# Designing an antibody Fv against obscurin-like protein 1

Target, obscurin-like protein 1 from Percomorphaceae (possibly a single domain): MGDNKPGGIIAAAKNRLQVVRGLEDVEVPECESCTFEVTLNLAYIEGVWTRDGMQLKSKPNCRISMHGKKHSLILNRVALGDAGQFSFQANGIQTAGRLSVRGKVTQ

Starting Fv: VH: DVQLQESGPSLVKPSQTLSLTCSVTGDSFSRNDWSWIRKFPGNRLEYMGYVYSDGDTDYNPSLKSRISITRDTSKNQYYLDLNSVTTEDTATYYCANMAKYYWGQGTLVTVSA VL: DIVLTQSPATLSVTPGNSVSLSCRASQSVGNLLHWYQQKSHESPRLLIKYASTLLSGIPSRFSGSGSGTDFTLSINSVETEDFGMYFCQQLGSWPLTFGGGTKLEIK

In silico complex, binder last:
């Protein structure tokens, strides 16, 4: 279900907007940082980040940025409640990856 | 508050290299991508290419064998070199930041014998 | 390359009247289309991004619509400062391309 491989068979040599490097599933320990990065074949194409279908906005603990072809979402101190399916979407392209958060026994 | 200023010769002879400088103030040079766009007589616009903050480039295929876009982070400057120009390269040249949608004022370069 | 065809090439209008400017793409670009204004002796200024999103500071008399291949810039009640050139630009395919422009002039 959470297939997050890049744009299928649409190769980077094609001139149409496509995902070059997409999101992947990750597991991150609680309280550590997590970075999601998406690379497109075209620069400065605005997109939308979601978690479980809900749009995310840039906040101190969830920094969203775009630079050239690259889009980043950084969670600085990951909590168990941050887990979910993250996606990036822009005009007919999409990539997704699941964040799993590993709780710690020691506090 | 970013300011962009194109500079360079206004007249270039055919077969020479057209060289322009974009000077940038008010923004971090090393973390920005910059592009060159030109406007021909008759109002046709052409996107020439990008240089990215990591030094990588993308060029319009129509120009790929003749174009070079480079940067100098110590001077906050971006450069355009277009080799082997002809009169068809006569245009107003703009540098631009496409993340912030800022364009320089443009500089007219005439290619003529 | 994606060809953008703007029509009409010239549009003469009396201030106070409303106009629509057309941009048609040779291939679908989704919503990846921007509209620029360029007045005499000035640099292009972005009015509308992604087909319909009005940039901050642009008067509300400007609006954009369309998707895919057929796009419209509308100016409700043209003012004297609106005269000049209007260009569409697509961002759906490399190289990025511009339309040939529409000149808006006083009737």
């Amino acid at each position: 279900m959470g297939d997050n491989k890049p744009g299928g068979i649409i190769a980077a040599a094609k001139n149409r907007l496509q995902v070059v490097r997409g999101l992947e599933d990750v597991e991150v320990p609680e309280c550590e940082s997590c970075t999601f990065e998406v690379t497109l074949n075209l620069a400065y194409i605005e997109g939308v980040w979601t978690r479980d279908g809900m749009q995310l906005k840039s906040k101190p603990n969830c920094r969203i940025s775009m630079h050239g072809k690259k889009h980043s979402l950084i969670l600085n101190r990951v909590a168990l409640g941050d887990a979910g399916q993250f996606s990036f979407q822009a005009n007919g392209i999409q990539t997704a990856g699941r964040l799993s958060v590993r709780g710690k026994v020691t506090q | 508050d970013v300011q962009l200023q194109e500079s360079g010769p206004s007249l270039v002879k055919p077969s020479q290299t057209l060289s322009l400088t974009c000077s940038v103030t008010g923004d971090s040079f090393s973390r920005n991508d910059w592009s060159w766009i030109r406007k021909f007589p008759g109002n046709r616009l052409e996107y020439m290419g990008y240089v990215y903050s990591d030094g990588d480039t993308d060029y319009n295929p129509s120009l790929k064998s003749r174009i070079s876009i480079t940067r100098d982070t110590s001077k906050n400057q971006y450069y355009l070199d277009l080799n082997s120009v002809t009169t068809e390269d006569t245009a107003t040249y703009y540098c631009a930041n496409m993340a912030k949608y800022y364009w320089g004022q443009g500089t007219l370069v005439t290619v003529s014998a | 390359d994606i060809v953008l065809t703007q029509s009409p090439a010239t549009l003469s209008v009396t201030p106070g009247n409303s106009v629509s400017l057309s941009c048609r793409a040779s291939q679908s670009v989704g919503n990846l289309l921007h509209w620029y204004q360029q007045k005499s002796h000035e640099s292009p200024r972005l009015l509308i991004k992604y087909a319909s999103t009005l940039l901050s500071g642009i008067p509300s008399r400007f609006s954009g619509s369309g998707s895919g291949t057929d796009f419209t810039l509308s100016i409700n009640s043209v003012e004297t400062e609106d005269f000049g050139m209007y260009f569409c630009q697509q961002l759906g395919s490399w190289p990025l391309t511009f339309g040939g422009g529409t000149k808006l002039e006083i009737k």

The binder has a heavy chain (HC) and a light chain (LC), and numbering runs sequentially along each chain shown. Every structure and outcome here is computed, and no binding has been measured.

The site consists mostly of loops. Target A43, Y44, I45 and E46 lie between the two antibody chains. On one side, the HC meets target H67, G68 and K69; on the other, the LC meets target N15, R16, L17 and N91. Each round modifies the incumbent, the best design so far, and is judged against it.

## 1. LC Y50E

With LC Y50E, in CDR-L2, predicted affinity falls. The tyrosine hydrogen-bonds to the backbone of target Y44 and E46 and rests against E46. The variant has no reliable pose, so we can only infer the cause: glutamate is shorter and would bring negative charge close to an acidic residue. The starting design stays the incumbent.

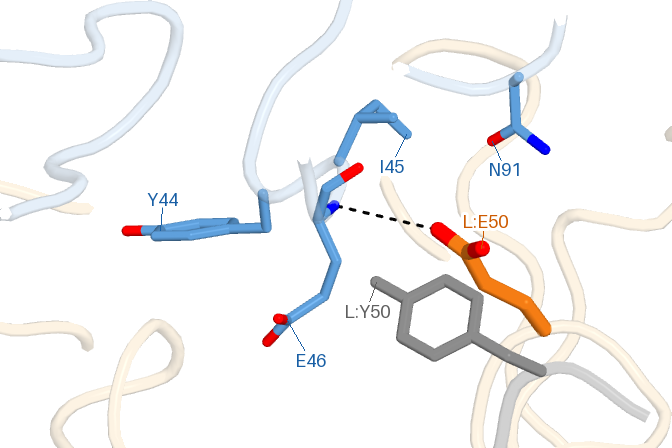
LC Y50E, with the old side chain in gray, the new one in orange, and target Y44, I45, E46 and N91 in blue. Each close-up shows one of several predicted models, with close polar atoms joined by dashes; the text goes by what most predictions agree on, which may be fewer bonds.

## 2. LC L32R

The CDR-L1 substitution LC L32R lowers predicted affinity. Leucine sits against target L17, I45 and N91, whereas arginine keeps only I45. The pose also shifts: HC Y52 trades target A43 and G68 for H67 and K70, and LC S28 loses its backbone hydrogen bond to target R16. A charged group probably suits this largely nonpolar patch poorly, and leucine stays.

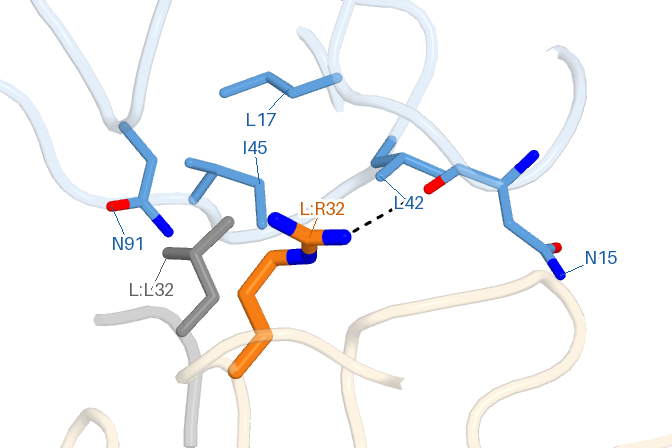
LC L32R beside target N15, L17, L42, I45 and N91.

## 3. HC D33P, LC V29I and LC S93D

When HC D33P, LC V29I and LC S93D enter together, predicted affinity falls sharply. In the incumbent, HC D33 (CDR-H1) hydrogen-bonds to target Y44 and the G68 backbone, the backbone of LC V29 (CDR-L1) bonds to target N91, and LC S93 (CDR-L3) bonds to the target N15 backbone. The variant cannot be placed with confidence. Proline cannot reproduce aspartate's side-chain bonds, but any of the substitutions could be responsible, and none is kept.

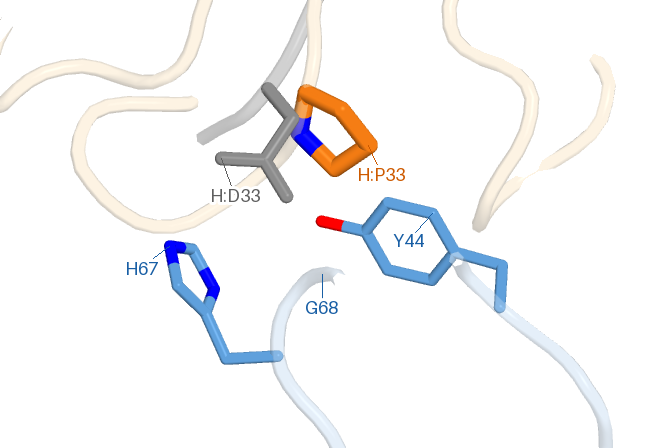
HC D33P, overlaid on the earlier pose, with target Y44, H67 and G68.

## 4. LC S93M

LC S93M, in CDR-L3, raises predicted affinity. Methionine gives up serine's hydrogen bond to the target N15 backbone and lies against both N15 and R16. A long, flexible side chain may gain more from covering this surface than the hydroxyl gains from its bond. This variant becomes the incumbent.

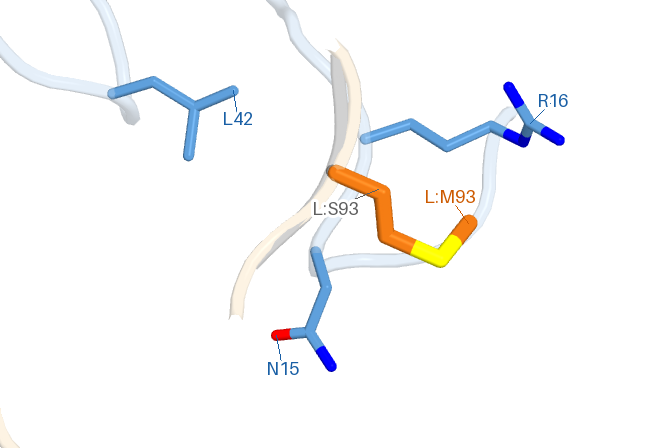
LC S93M near target N15, R16 and L42.

## 5. HC A99V, LC N31V and LC L32F

Combining HC A99V, LC N31V and LC L32F brings a large fall in predicted affinity. Beforehand, HC A99 (CDR-H3) touches target Y44, the LC N31 backbone bonds to target N91, and LC L32 contacts target L17 and N91. Added bulk on both chains might crowd the interface, but without a dependable pose we cannot assign blame. The incumbent stands.

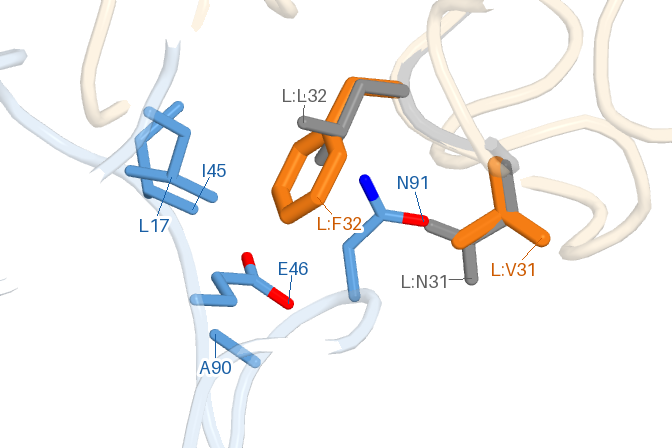
LC L32F and N31V, overlaid on the earlier pose, with target L17, I45, E46, A90 and N91.

## 6. HC A99V

With HC A99V alone, predicted affinity falls. Alanine and valine both contact target Y44, so the contacts do not explain the loss. Perhaps the branched side chain fits awkwardly in this pose. Alanine is retained.

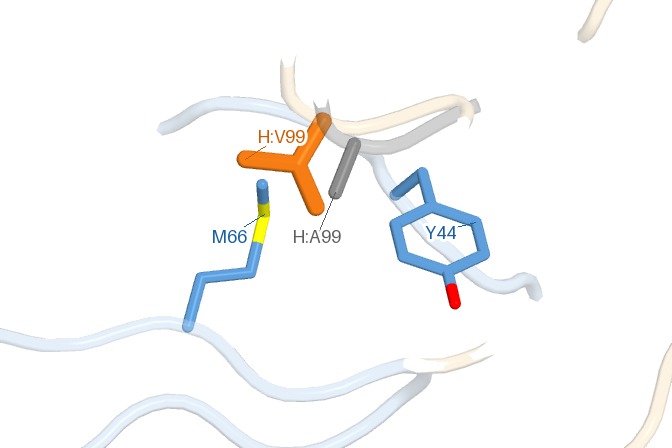
HC A99V next to target Y44 and M66.

## 7. HC N32E, HC Y52I and LC L32F

HC N32E, HC Y52I and LC L32F together raise predicted affinity, and all pass into the new incumbent. HC position 32 (CDR-H1) has no steady target contact before or after. In CDR-H2, HC I52 meets target H67 and K70, where tyrosine met A43, G68 and K69. LC F32 adds target L42 and I45 to leucine's contacts.

The pose shifts as well. HC D54 and D56 gain salt bridges to target K70, while CDR-L1 loses hydrogen bonds to target R16 and N91. The smaller isoleucine may let the acidic loop approach the lysine, although this round cannot apportion credit.

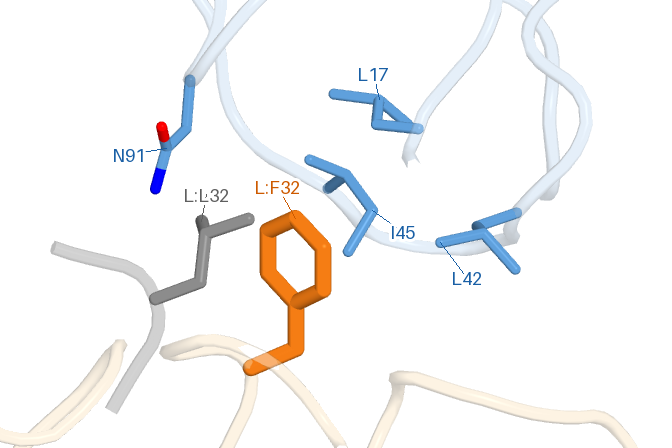
LC L32F among target L17, L42, I45 and N91.

## 8. HC I52Y and LC M93T

Pairing HC I52Y with LC M93T sends predicted affinity steeply down. In the incumbent, HC I52 lies against target H67 and K70, while LC M93 only grazes target N15 and L42. That makes the HC substitution the likelier cause, but no trustworthy pose emerges to confirm it. Both are discarded.

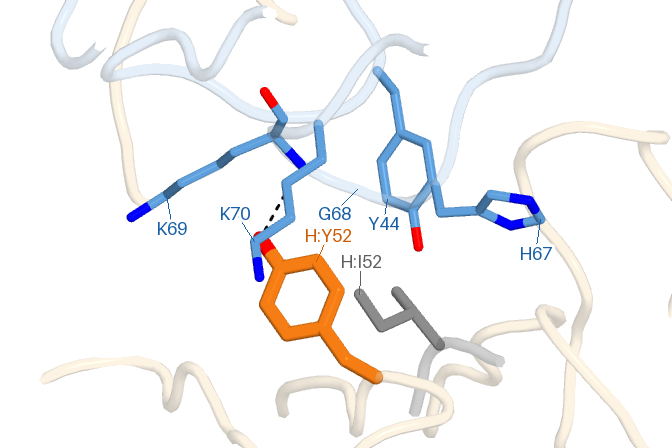
HC I52Y with target Y44, H67, G68, K69 and K70.

## 9. LC F32L

The reversion LC F32L leaves predicted affinity about level. Leucine keeps target I45 and N91 but loses L17 and L42; meanwhile, LC L91 gains contact with target I45 as LC Y50 loses it. The aromatic ring thus seems dispensable, which points toward the HC substitutions as the source of the gain in round 7. The incumbent keeps phenylalanine.

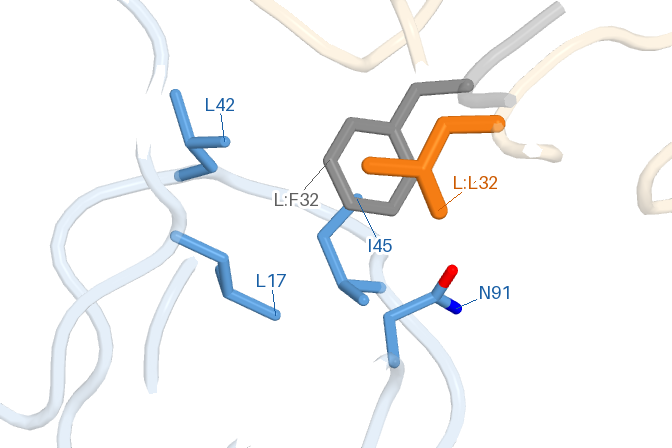
LC F32L among target L17, L42, I45 and N91.

## 10. LC Y50M

After LC Y50M, predicted affinity is essentially unchanged. Methionine loses the hydrogen bonds to the target backbone but still covers target I45 and E46. Nearby, LC N31 gains contact with target N91, and LC F32 loses target L42. Taken with round 1, this suggests that uncharged bulk matters more here than the hydroxyl. Tyrosine stays.

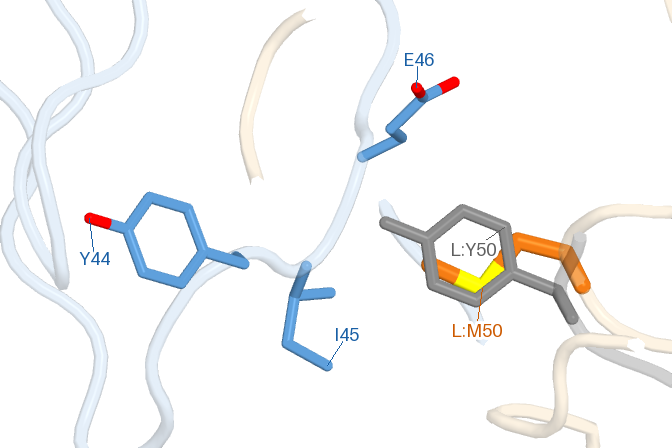
LC Y50M beside target Y44, I45 and E46.

## 11. LC K49F and LC L91Y

With LC K49F and LC L91Y, predicted affinity falls a long way. The framework residue LC K49 forms a salt bridge with target E46, and LC L91 (CDR-L3) touches target Y44. Phenylalanine cannot pair with that charge, and tyrosine may be too large for the center of the interface. The variant's pose is uncertain and the effects are not separated; neither substitution is kept.

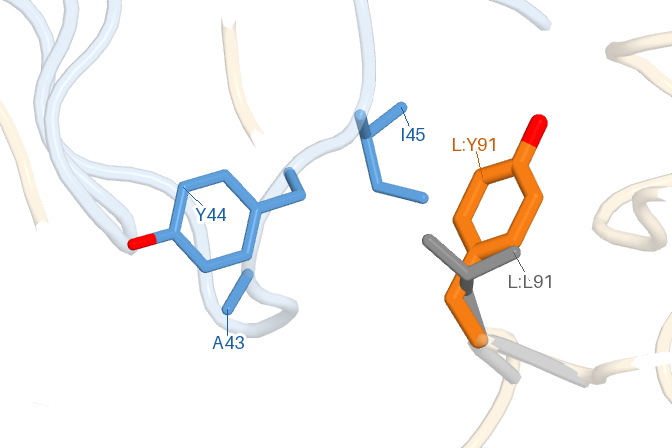
LC L91Y, overlaid on the earlier pose, with target A43, Y44 and I45.

## 12. HC A99V

On the present incumbent, HC A99V raises predicted affinity and is adopted. Both alanine and valine contact target Y44 and M66, so no new partner accounts for the rise. Compare round 6, where neither reaches M66 and the same substitution loses. The pose shift in round 7 plausibly leaves a space that valine fills better, so a substitution's value can depend on its background.

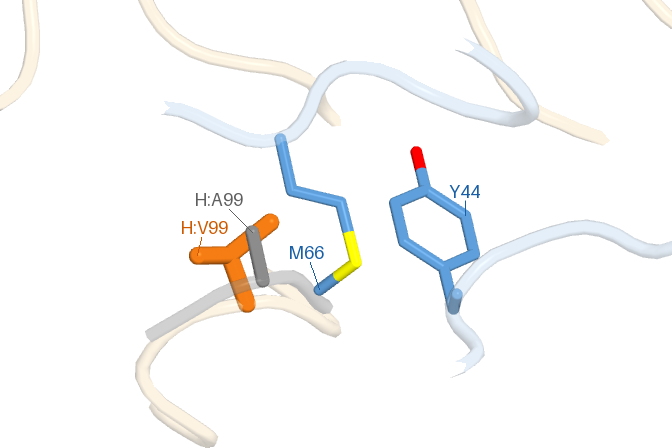
HC A99V next to target Y44 and M66.

## 13. HC Y50W and LC N31Q

HC Y50W plus LC N31Q lowers predicted affinity. In CDR-H2, tryptophan keeps tyrosine's contacts with target A43, Y44 and G68 and adds K69. However, LC Q31 only brushes target N91, to which asparagine hydrogen-bonds, and HC Y101 loses its bond to target E46. These losses may outweigh the larger ring's reach, though neither substitution is tested alone. The incumbent holds.

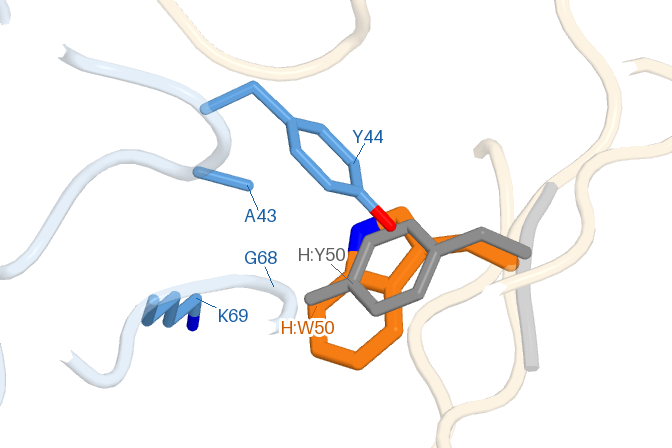
HC Y50W with target A43, Y44, G68 and K69.

## 14. HC I52Y

With HC I52Y alone, predicted affinity falls sharply. Isoleucine rests on target H67, and the tyrosine variant has no convincing pose. This supports our suspicion from round 8. Since the starting design accommodates tyrosine, the ring probably conflicts with the shifted arrangement of CDR-H2 in particular. Isoleucine remains.

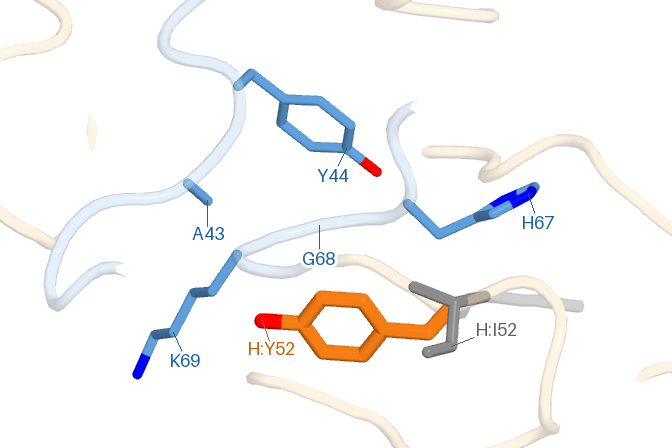
HC I52Y, overlaid on the earlier pose, with target A43, Y44, H67, G68 and K69.

## 15. LC G30S and LC N31V

LC G30S and LC N31V, neighbors in CDR-L1, lift predicted affinity and are both kept. Glycine has no steady target contact, whereas serine hydrogen-bonds to target N91. Valine loses asparagine's bond to that residue but still lies against it, and LC M93 loses contact with target N15. The pair appears to share out the bonding and packing that asparagine did alone, so neither gets sole credit.

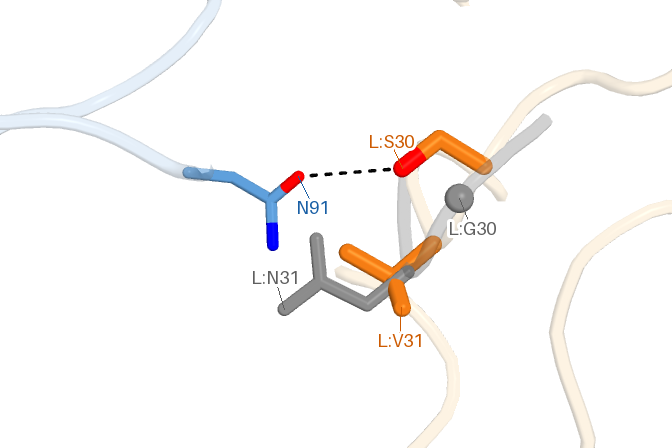
LC G30S and N31V beside target N91.

## The resulting design

The best design is the incumbent after round 15, with predicted affinity far above that of the start. It carries HC N32E, Y52I and A99V, and LC G30S, N31V, L32F and S93M. Its interface is predicted with confidence.

Final Fv: VH: DVQLQESGPSLVKPSQTLSLTCSVTGDSFSREDWSWIRKFPGNRLEYMGYVISDGDTDYNPSLKSRISITRDTSKNQYYLDLNSVTTEDTATYYCANMVKYYWGQGTLVTVSA VL: DIVLTQSPATLSVTPGNSVSLSCRASQSVSVFLHWYQQKSHESPRLLIKYASTLLSGIPSRFSGSGSGTDFTLSINSVETEDFGMYFCQQLGMWPLTFGGGTKLEIK

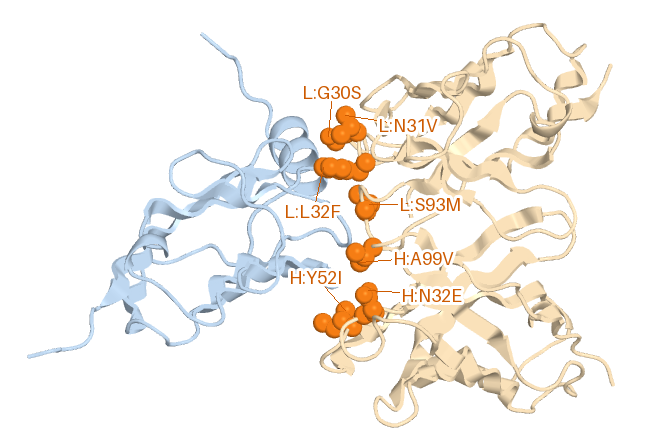
The whole final complex, with the target in pale blue, the binder in pale orange, and side chains that differ from the start as orange spheres.

## What this target wants from a binder

The predictions favor surrounding target Y44 with aromatic and aliphatic side chains (HC Y50, M98 and V99, and LC L91), while HC D33 hydrogen-bonds to target Y44, H67 and the G68 backbone. Complementary charges flank this core: HC D54 and D56 pair with target K70, and LC K49 with target E46. In this pose, compact branched residues are preferred, with isoleucine at HC 52 and valine at HC 99.

On the LC side, the models favor uncharged bulk: leucine or phenylalanine at LC 32, and tyrosine or methionine at LC 50. Target N91 is well served by serine at LC 30 together with valine at LC 31. Methionine at LC 93 helps in the early pose but has no steady contact in the final one.

The predictions argue against glutamate at LC 50, arginine at LC 32, and tyrosine at HC 52 once the pose has shifted. Replacing HC D33 or LC K49, or enlarging HC Y50 or LC L91, also looks risky, though that evidence comes only from combined substitutions.